Side-chain substitutions in a minibinder against AlgF

The target was AlgF, an alginate biosynthesis protein from the Rhizobium/Agrobacterium group. Its binding site consisted mostly of loops, with a few strand residues among them.

Target sequence: MMTKVPTRFALASFAATLALSTAAFADDGGLYEKPLDPNSAFVRVIAPGATTASVQNSAFNQLEEGVSPYVAVAPGDIPVSSSFGEGSVKASAGKFYSVVVTNAGATTVVDDMTKNPSKATLSLYNLTEKAAIDLFVPQAGAEAVSDVDSGGSKSVALRAPLAVDLVVREGDKDLAKLDKVEFKRLAGVTIVVTGEGDQVDAVAVPSTIAR

Starting minibinder, 77 residues: NEEIYSLLFMLKEEPHVMKLLEELSEEEKFEAIEFLMEKVEKAAENYDPDEDLRDIYDRIKDATLDKIEALIEASNQ

Folding the sequences together gives this model.
Amino acid sequence: MMTKVPTRFALASFAATLALSTAAFADDGGLYEKPLDPNSAFVRVIAPGATTASVQNSAFNQLEEGVSPYVAVAPGDIPVSSSFGEGSVKASAGKFYSVVVTNAGATTVVDDMTKNPSKATLSLYNLTEKAAIDLFVPQAGAEAVSDVDSGGSKSVALRAPLAVDLVVREGDKDLAKLDKVEFKRLAGVTIVVTGEGDQVDAVAVPSTIAR
Amino acid sequence: NEEIYSLLFMLKEEPHVMKLLEELSEEEKFEAIEFLMEKVEKAAENYDPDEDLRDIYDRIKDATLDKIEALIEASNQ
């Protein structure tokens, strides 16, 4: 036989076996993600430095950059958590929310994502104590996002596809740099800025919907 | 009507749609995404709150898959 069954491959069979045990209940013969409910709301957690987060019944145990995927949930009061604390959001169908969770509490942002098919959404979160930060694009010689207050965020739409460097600035001072951040059509990228004084860190996290 | 526009993002990330989009050039991907947006806008303009959102979703999904398949066929000439 020339066909391999390597997913049935010995090791992939481990994962498939676990998935099959949950699908043993007369589902469409498969045990993978259920289709998303079109009446859903969408909620994610932003918790810099956290390795775990949850949205309602969805848990993320290997959160590398402190931003979870969006989770589709039934509208209502949605509990969220991270390793640093808890929060909630009252979520309405069709809307996207980011819940910023720190040891000081939780703050909710209603996300405004571009509907322009030629653009992407860039979001900047200032999670430092600096009164204002900017996000500069060297290739354009201009700021993409300006004057983001401590604890605040701003979003803009950029043409896409595009790849550019991003520089976090306080006035004329460069605080952190991100190289070759990619923007895809109708997609989002979230820049989260943390730190104190000259010890500023920035990460870029593409937005996704959990499956 | 927020519910209708959210279908744009759900359908763009629908696994079957994503798989077929990978077979397209960037120009053809843009054409497919514009087609999807047009269908979502039309559904929002004609929104009937008594119509099941699942039916709207499925109709737009099927139309979008048909469009992508047509683009793939045209490219394979």
């Amino acid at each position: 036989m020339m066909t391999k069954v390597p997913t049935r491959f010995a090791l992939a069979s481990f994962a498939a076996t676990l998935a099959l045990s949950t699908a043993a209940f007369a589902d469409d013969g498969g045990l993978y993600e259920k289709p998303l409910d079109p009446n859903s709301a969408f909620v994610r957690v932003i918790a810099p430095g956290a390795t775990t987060a949850s949205v309602q019944n969805s848990a993320f145990n290997q959160l590398e950059e402190g931003v979870s995927p969006y989770v589709a949930v039934a509208p209502g009061d949605i509990p969220v958590s991270s390793s640093f604390g808890e929060g909630s959001v009252k979520a309405s169908a069709g809307k996207f929310y980011s819940v910023v969770v720190t040891n000081a509490g939780a703050t909710t942002v209603v996300d405004d994502m571009t509907k322009n098919p030629s653009k992407a959404t860039l979001s900047l979160y200032n999670l430092t104590e600096k009164a204002a930060i900017d996000l500069f694009v060297p290739q354009a010689g201009a700021e993409a996002v300006s004057d983001v207050d401590s604890g605040g965020s701003k979003s803009v739409a950029l043409r896409a596809p595009l790849a550019v460097d991003l520089v976090v600035r306080e006035g004329d001072k460069d605080l952190a740099k991100l190289d070759k951040v990619e923007f895809k059509r109708l997609a989002g990228v979230t820049i989260v800025v943390t730190g104190e004084g000259d010890q500023v860190d920035a990460v870029a996290v593409p937005s996704t919907i959990a499956r | 009507n927020e519910e209708i526009y959210s279908l744009l993002f759900m359908l763009k990330e629908e696994p079957h749609v994503m798989k077929l989009l990978e077979e397209l050039s960037e120009e053809e991907k843009f054409e497919a995404i514009e087609f999807l947006m047009e269908k979502v806008e039309k559904a929002a303009e004609n929104y009937d709150p008594d119509e099941d959102l699942r039916d709207i979703y499925d109709r737009i999904k099927d139309a979008t898959l048909d469009k992508i398949e047509a683009l793939i066929e045209a490219s394979n000439q």

All structures and binding outcomes described here were estimated by computation, and none was measured.

In the starting design, binder helix 1 lay across the site, touching target residues that included Gly94, Phe96, Met113, Lys115, Leu186 and Ile209. Helix 3 faced the target's Pro117 and Arg185, and helix 4 met the loop around its Pro38. Each round made one substitution in the parent, meaning the best design so far, and was judged against that parent.

1. Ile33Glu, in binder helix 3, ranked far lower than the starting design. The isoleucine had rested against target Pro117 and Leu186, whereas the glutamate found no lasting partner. Binder Leu8 also lost target Lys115, binder Phe30 lost target Pro117, and a backbone hydrogen bond between binder Met10 and target Arg211 disappeared. A carboxylate is costly to strip of water, and this nonpolar patch probably offered nothing in return. The starting design remained the parent.

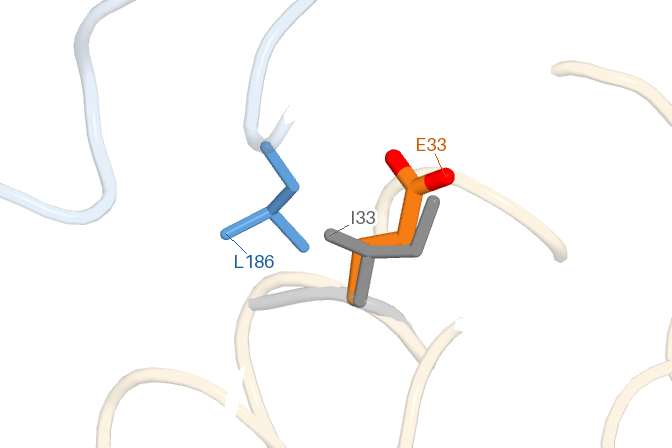
Ile33Glu beside target Leu186, with the old binder laid onto the new pose, the old side chain gray, the new one orange and the target blue. Here and below, any dashes link polar atoms that lie close in one sampled model; a bond that most other predictions lack is treated as absent in the text.

2. With Glu3Ala, near the start of helix 1, predicted affinity rose. The glutamate had lain against target Ala93, while the alanine only grazed target Pro38, Asn39, Ala93 and Gly94. Elsewhere, binder Glu26 gained contact with target Pro161, and binder Met37 lost contact with target Lys115. The benefit may have come from removing a charge beside uncharged loop residues, or from alanine's strong preference for helices. This variant became the parent.

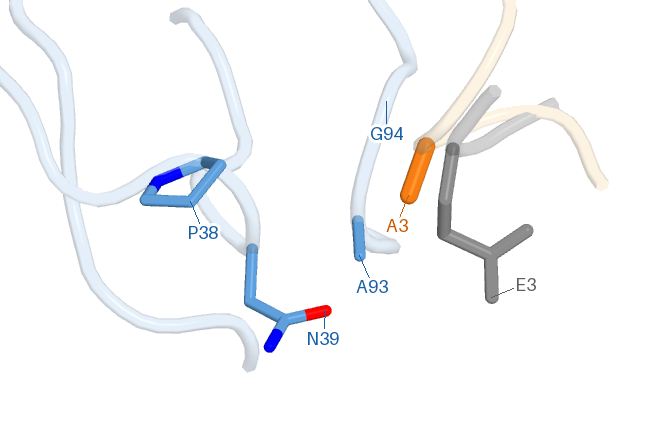
Glu3Ala with target Pro38, Asn39, Ala93 and Gly94.

3. Leu7Met, one turn along helix 1, was favored by the calculation. Leucine had sat against target Pro38, which methionine merely brushed, and binder Glu13 picked up a contact with target Thr208. The local contacts did not explain the gain, although a flexible, unbranched side chain may have let the helix settle more comfortably. Met7 was carried forward with Ala3.

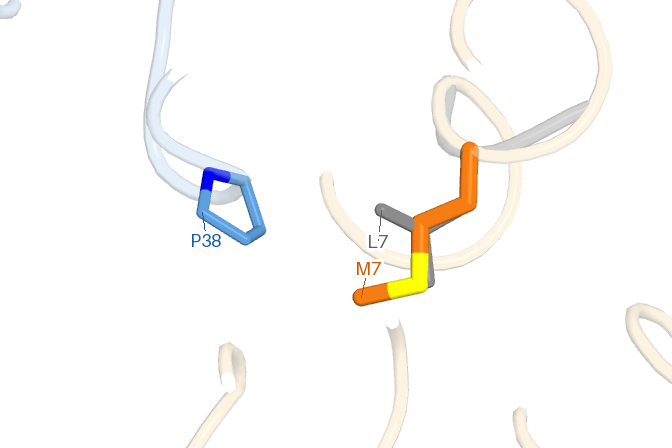
Leu7Met and target Pro38, with the old binder laid onto the new pose.

4. Phe9Arg, in the middle of helix 1, made predicted affinity fall steeply. The phenyl ring had nestled against target Phe96, Met113 and Lys115, but with arginine the binder could not be placed reliably. The likely cause was the exchange of an aromatic ring, well suited to that largely hydrophobic surface, for a positive charge next to a lysine. The parent kept Phe9.

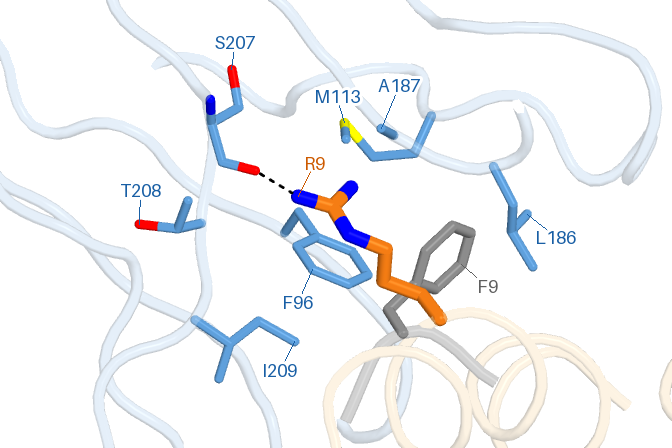
Phe9Arg among target residues including Phe96, Met113, Leu186 and Ile209.

5. Ser6Asn, also in helix 1, was far inferior by the score. The serine had fitted against target Gly94, and the variant gave no dependable model of the complex. Because glycine has no side chain, a helix can approach it closely, and there was probably too little room for the larger amide of asparagine. Ser6 was retained.

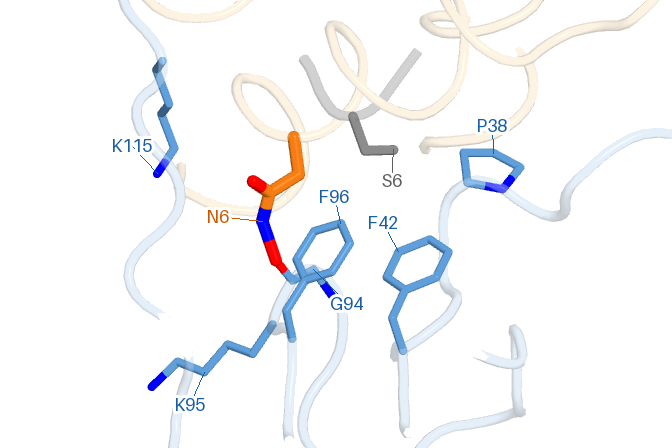
Ser6Asn with target Pro38, Phe42, Gly94, Lys95, Phe96 and Lys115.

6. Lys61Phe, in helix 4, left predicted affinity essentially unchanged. Neither side chain made a persistent contact with the target. An aromatic ring generally needs a surface to bury itself against, and this position apparently provided none. The substitution was not adopted.

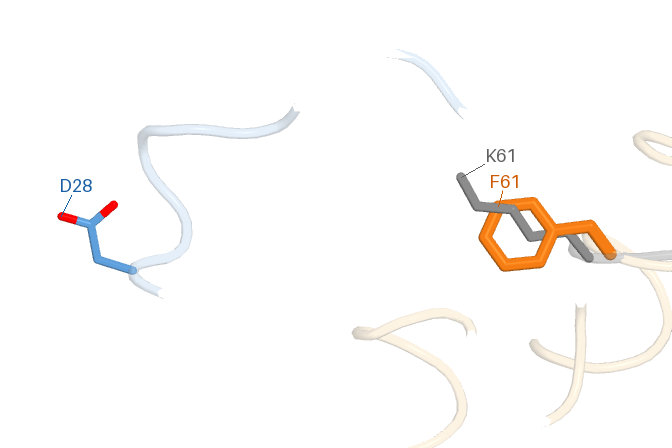
Lys61Phe shown with target Asp28.

7. Glu13Trp, toward the end of helix 1, ranked lower than the parent. The glutamate had touched target Thr208 and Ile209, with a hydrogen bond to the Ile209 backbone and a backbone hydrogen bond involving target Arg211. Tryptophan instead reached target Tyr70, Phe96, Met113, Ser207 and Ile209 and bonded to the backbone of target Leu186. A salt bridge also formed between binder Glu22 and target Lys184. The broader contact seemingly failed to repay the loss of the original hydrogen bonds, and Glu13 stayed.

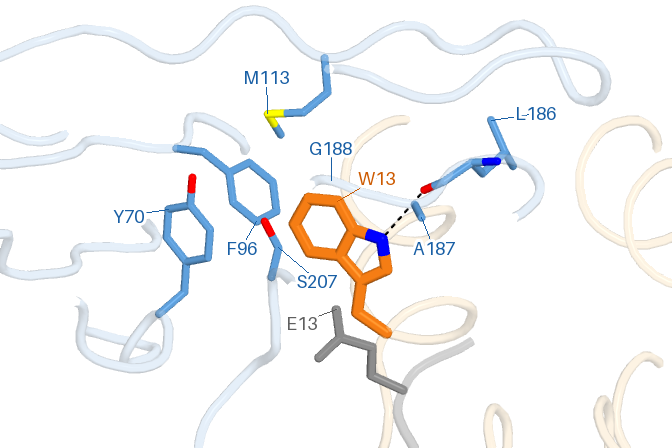
Glu13Trp among target residues including Tyr70, Phe96, Met113, Leu186 and Ser207.

8. Glu26Tyr, in helix 3, was strongly disfavored by the calculation. Tyrosine preserved the contact with target Pro161 and formed a hydrogen bond to target Arg185. However, binder Ile33 came away from target Pro117 and Arg185, and binder Glu13 from target Thr208. Glu26 had formed a salt bridge with that arginine in the starting design, so the missing negative charge may have mattered, with the bulky ring perhaps also disturbing its neighbors. The parent was unchanged.

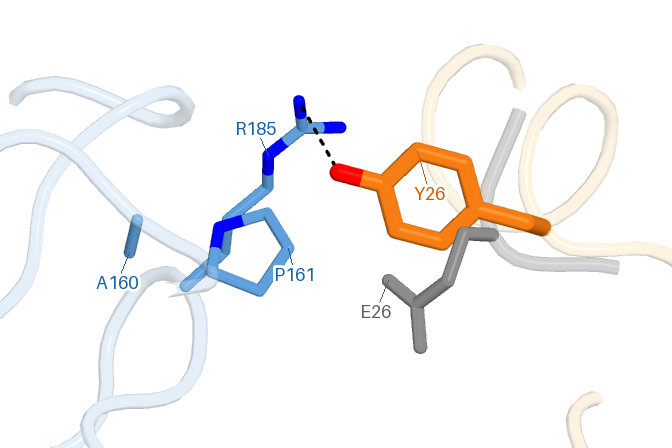
Glu26Tyr with target Ala160, Pro161 and Arg185.

9. After Leu8Phe, in helix 1, predicted affinity fell sharply. Leucine had spanned target Lys115 and Leu186, but phenylalanine met only Leu186. Binder Lys12 moved its hydrogen bond from the backbone of target Arg185 to that of Leu186, and binder Glu13 no longer lay against target Thr208 and Ile209. Since leucine and phenylalanine are both hydrophobic, shape was the probable difficulty, with the rigid ring upsetting the fit farther along the helix. Leu8 was kept.

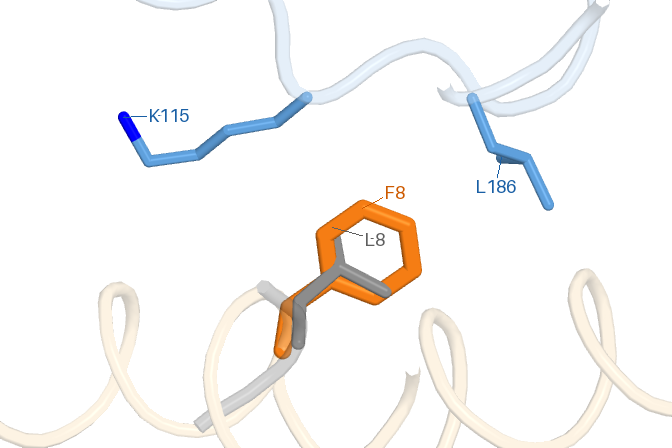
Leu8Phe beside target Lys115 and Leu186.

10. Glu26Ile, in helix 3, ranked far below the parent. Isoleucine gave up the glutamate's contact with target Pro161 and only skimmed target Arg185. That arginine lost both its backbone hydrogen bond with binder Lys12 and its contact with binder Ile33, while binder Leu53 parted from target Pro38. As with tyrosine, a neutral residue appeared to be a poor replacement for an acid near the arginine. The variant was set aside.

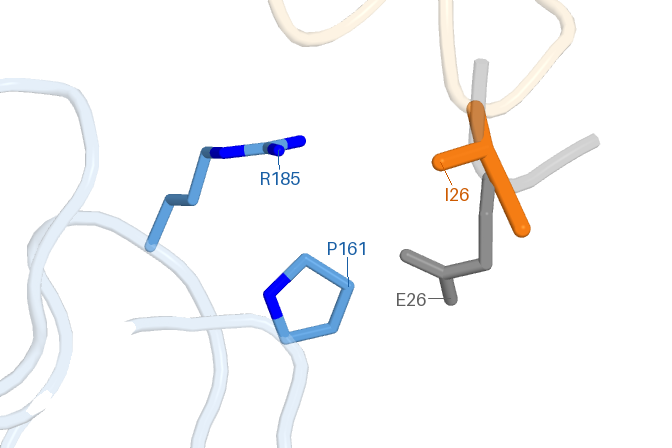
Glu26Ile with target Pro161 and Arg185.

11. His16Gln, in helix 2, was about level with the parent by the score. Histidine had no stable contact with the target, and glutamine acquired none. Exchanging one polar residue for another outside the interface apparently mattered little, and the parent stood.

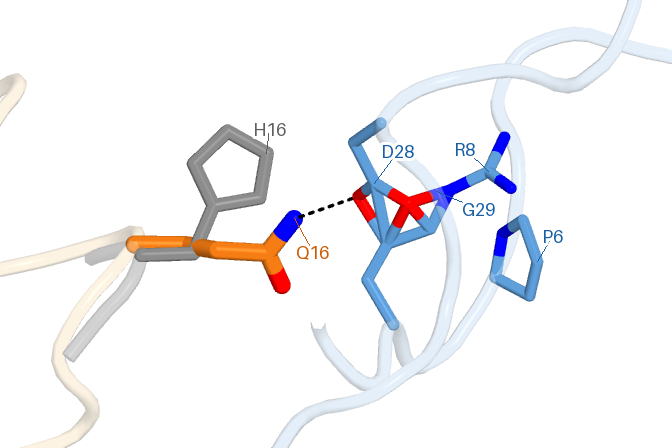
His16Gln shown with target Pro6, Arg8, Asp28 and Gly29.

12. Lys61Pro, in helix 4, brought a large fall in predicted affinity. The lysine had no regular target partner to lose, yet the variant's placement on the target became uncertain. Since phenylalanine had been tolerated here, the backbone was the likely explanation. Proline lacks the amide hydrogen needed for helical hydrogen bonding, and it may have distorted the helix that presented binder Leu53, Arg54 and Tyr57 to the target. Lys61 remained.

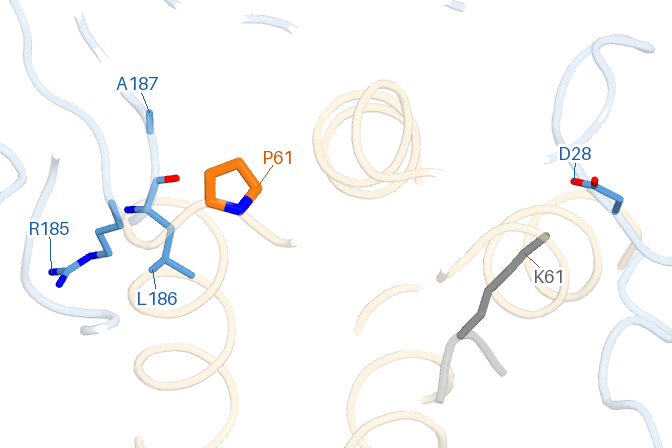
Lys61Pro laid onto the earlier design's pose, with target Asp28, Arg185, Leu186 and Ala187.

13. Glu26Val, in helix 3, proved much inferior by the score. Valine held neither target Pro161 nor any other steady partner, and the binder shifted on the site. Binder Glu2 gained a salt bridge to target Lys115, while binder Leu8 and Met10 reached target Pro117 and Asp37, respectively. In exchange, binder Phe9 lost target Lys115, binder Glu13 lost target Thr208, and binder Lys12 lost its hydrogen bond to the target Arg185 backbone. Valine and isoleucine both branch at the beta carbon, which can strain a helix, but tyrosine does not, so loss of the acid was the simplest explanation for all three results. Glu26 was retained.

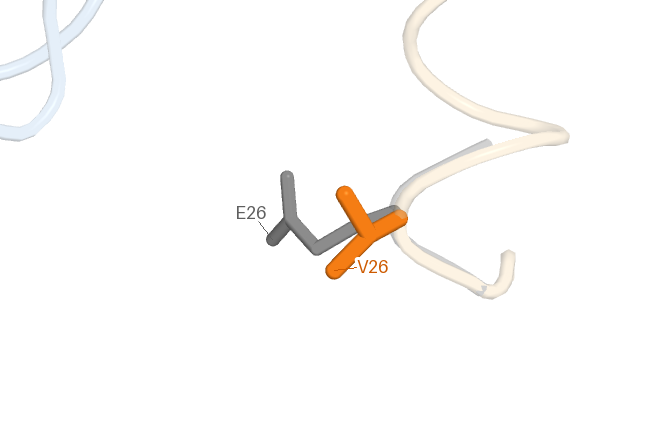
Glu26Val, with the old binder laid onto the new pose and no target residue near enough to be drawn.

14. Tyr57Ala, in helix 4, was heavily disfavored by the calculation. The tyrosine had leaned on target Pro38, and without it no trustworthy binding arrangement emerged. Aromatic rings pair well with proline, and a methyl group probably could not bridge the same gap. The ring may also have supported the binder's own fold. The parent kept Tyr57.

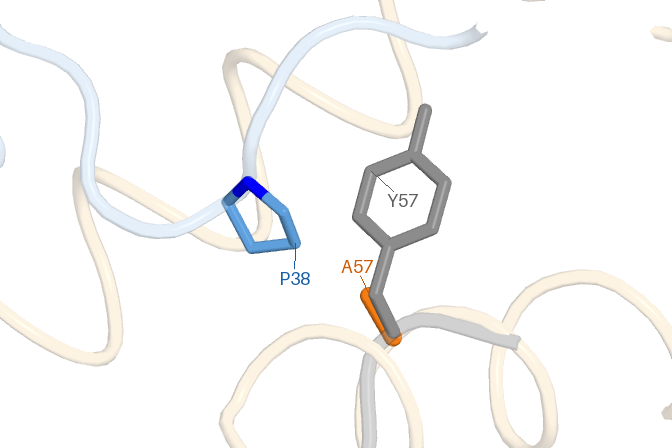
Tyr57Ala laid onto the earlier design's pose, with target Pro38.

15. Ile33Leu, in helix 3, ranked higher than the parent. Leucine touched the same target residues as isoleucine, namely Pro117, Arg185 and Leu186, while binder Lys12 lost its hydrogen bond to the Arg185 backbone. The contacts alone therefore did not account for the improvement. Unlike glutamate, leucine preserved the position's nonpolar character, and its more distant branch point may have suited the helix or the patch better. Leu33 joined Ala3 and Met7 in the new parent.

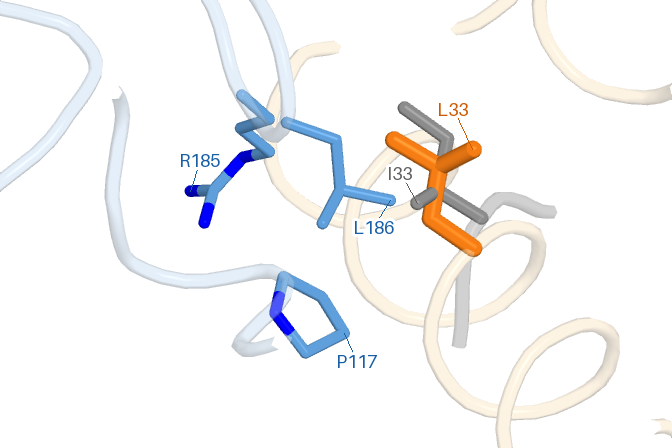
Ile33Leu with target Pro117, Arg185 and Leu186.

16. Leu8Phe, now made in the parent carrying Leu33, ranked far lower. The ring again kept target Leu186 and lost target Lys115. Binder Glu2 gained contact with target Lys95, and backbone hydrogen bonds linked binder Lys12 to target Leu186 and binder Glu26 to target Arg185. Against this, binder Glu13, Glu26 and Leu33 lost their contacts with target Thr208, Pro161 and Arg185, respectively. A similar result in two parents suggested that the ring itself fitted poorly, and the substitution was dropped.

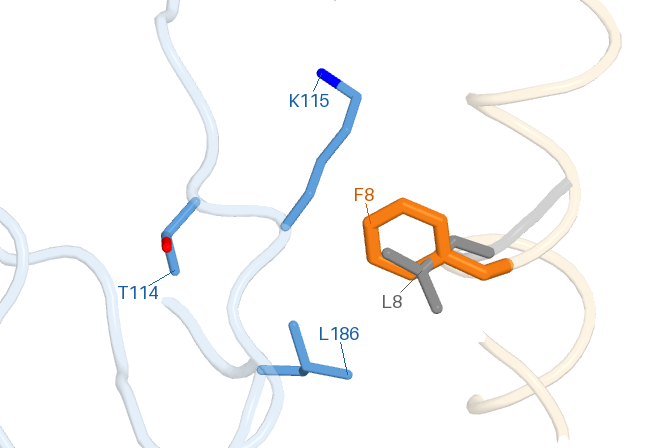
Leu8Phe with target Thr114, Lys115 and Leu186.

The best design overall was Glu3Ala+Leu7Met+Ile33Leu. It ranked far higher than the starting design, and its interface was predicted with confidence.

Final sequence: NEAIYSMLFMLKEEPHVMKLLEELSEEEKFEALEFLMEKVEKAAENYDPDEDLRDIYDRIKDATLDKIEALIEASNQ

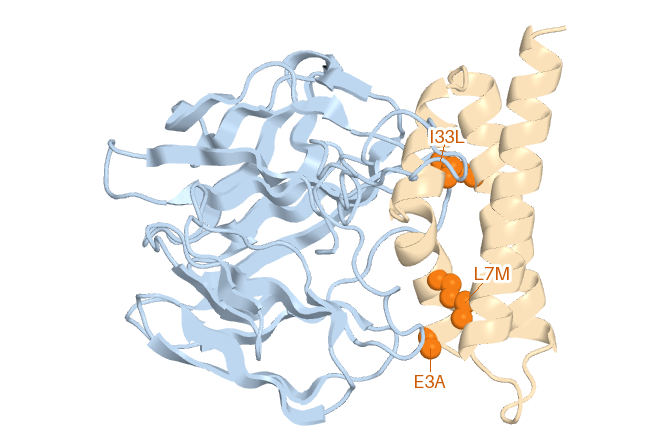
The whole final complex, with the target pale blue, the binder pale orange and the side chains changed by Glu3Ala+Leu7Met+Ile33Leu as orange spheres.

Taken together, the predictions favored a closely fitted hydrophobic center bordered by specific polar contacts. On binder helix 1, this meant leucine at position 8 against target Lys115 and Leu186, and phenylalanine at 9 against target Phe96 and Met113. A small serine at 6 suited target Gly94, and glutamate at 13 supplied a hydrogen bond to the target Ile209 backbone. Binder Met10 lay against target Leu36, Pro38 and Phe42, although it was never varied. At the rim, alanine at 3 and methionine at 7 were preferred despite their light contacts.

On helix 3, the calculation favored glutamate at 26 near target Arg185 and leucine at 33 against target Pro117 and Leu186, alongside the untested binder Phe30. On helix 4, it favored tyrosine at 57 over target Pro38. Positions 16 and 61 offered no gain with the residues tried. The predictions argued against charge at binder positions 9 and 33, added bulk at 6, 8 and 13, loss of the acid at 26 or the ring at 57, and proline within helix 4.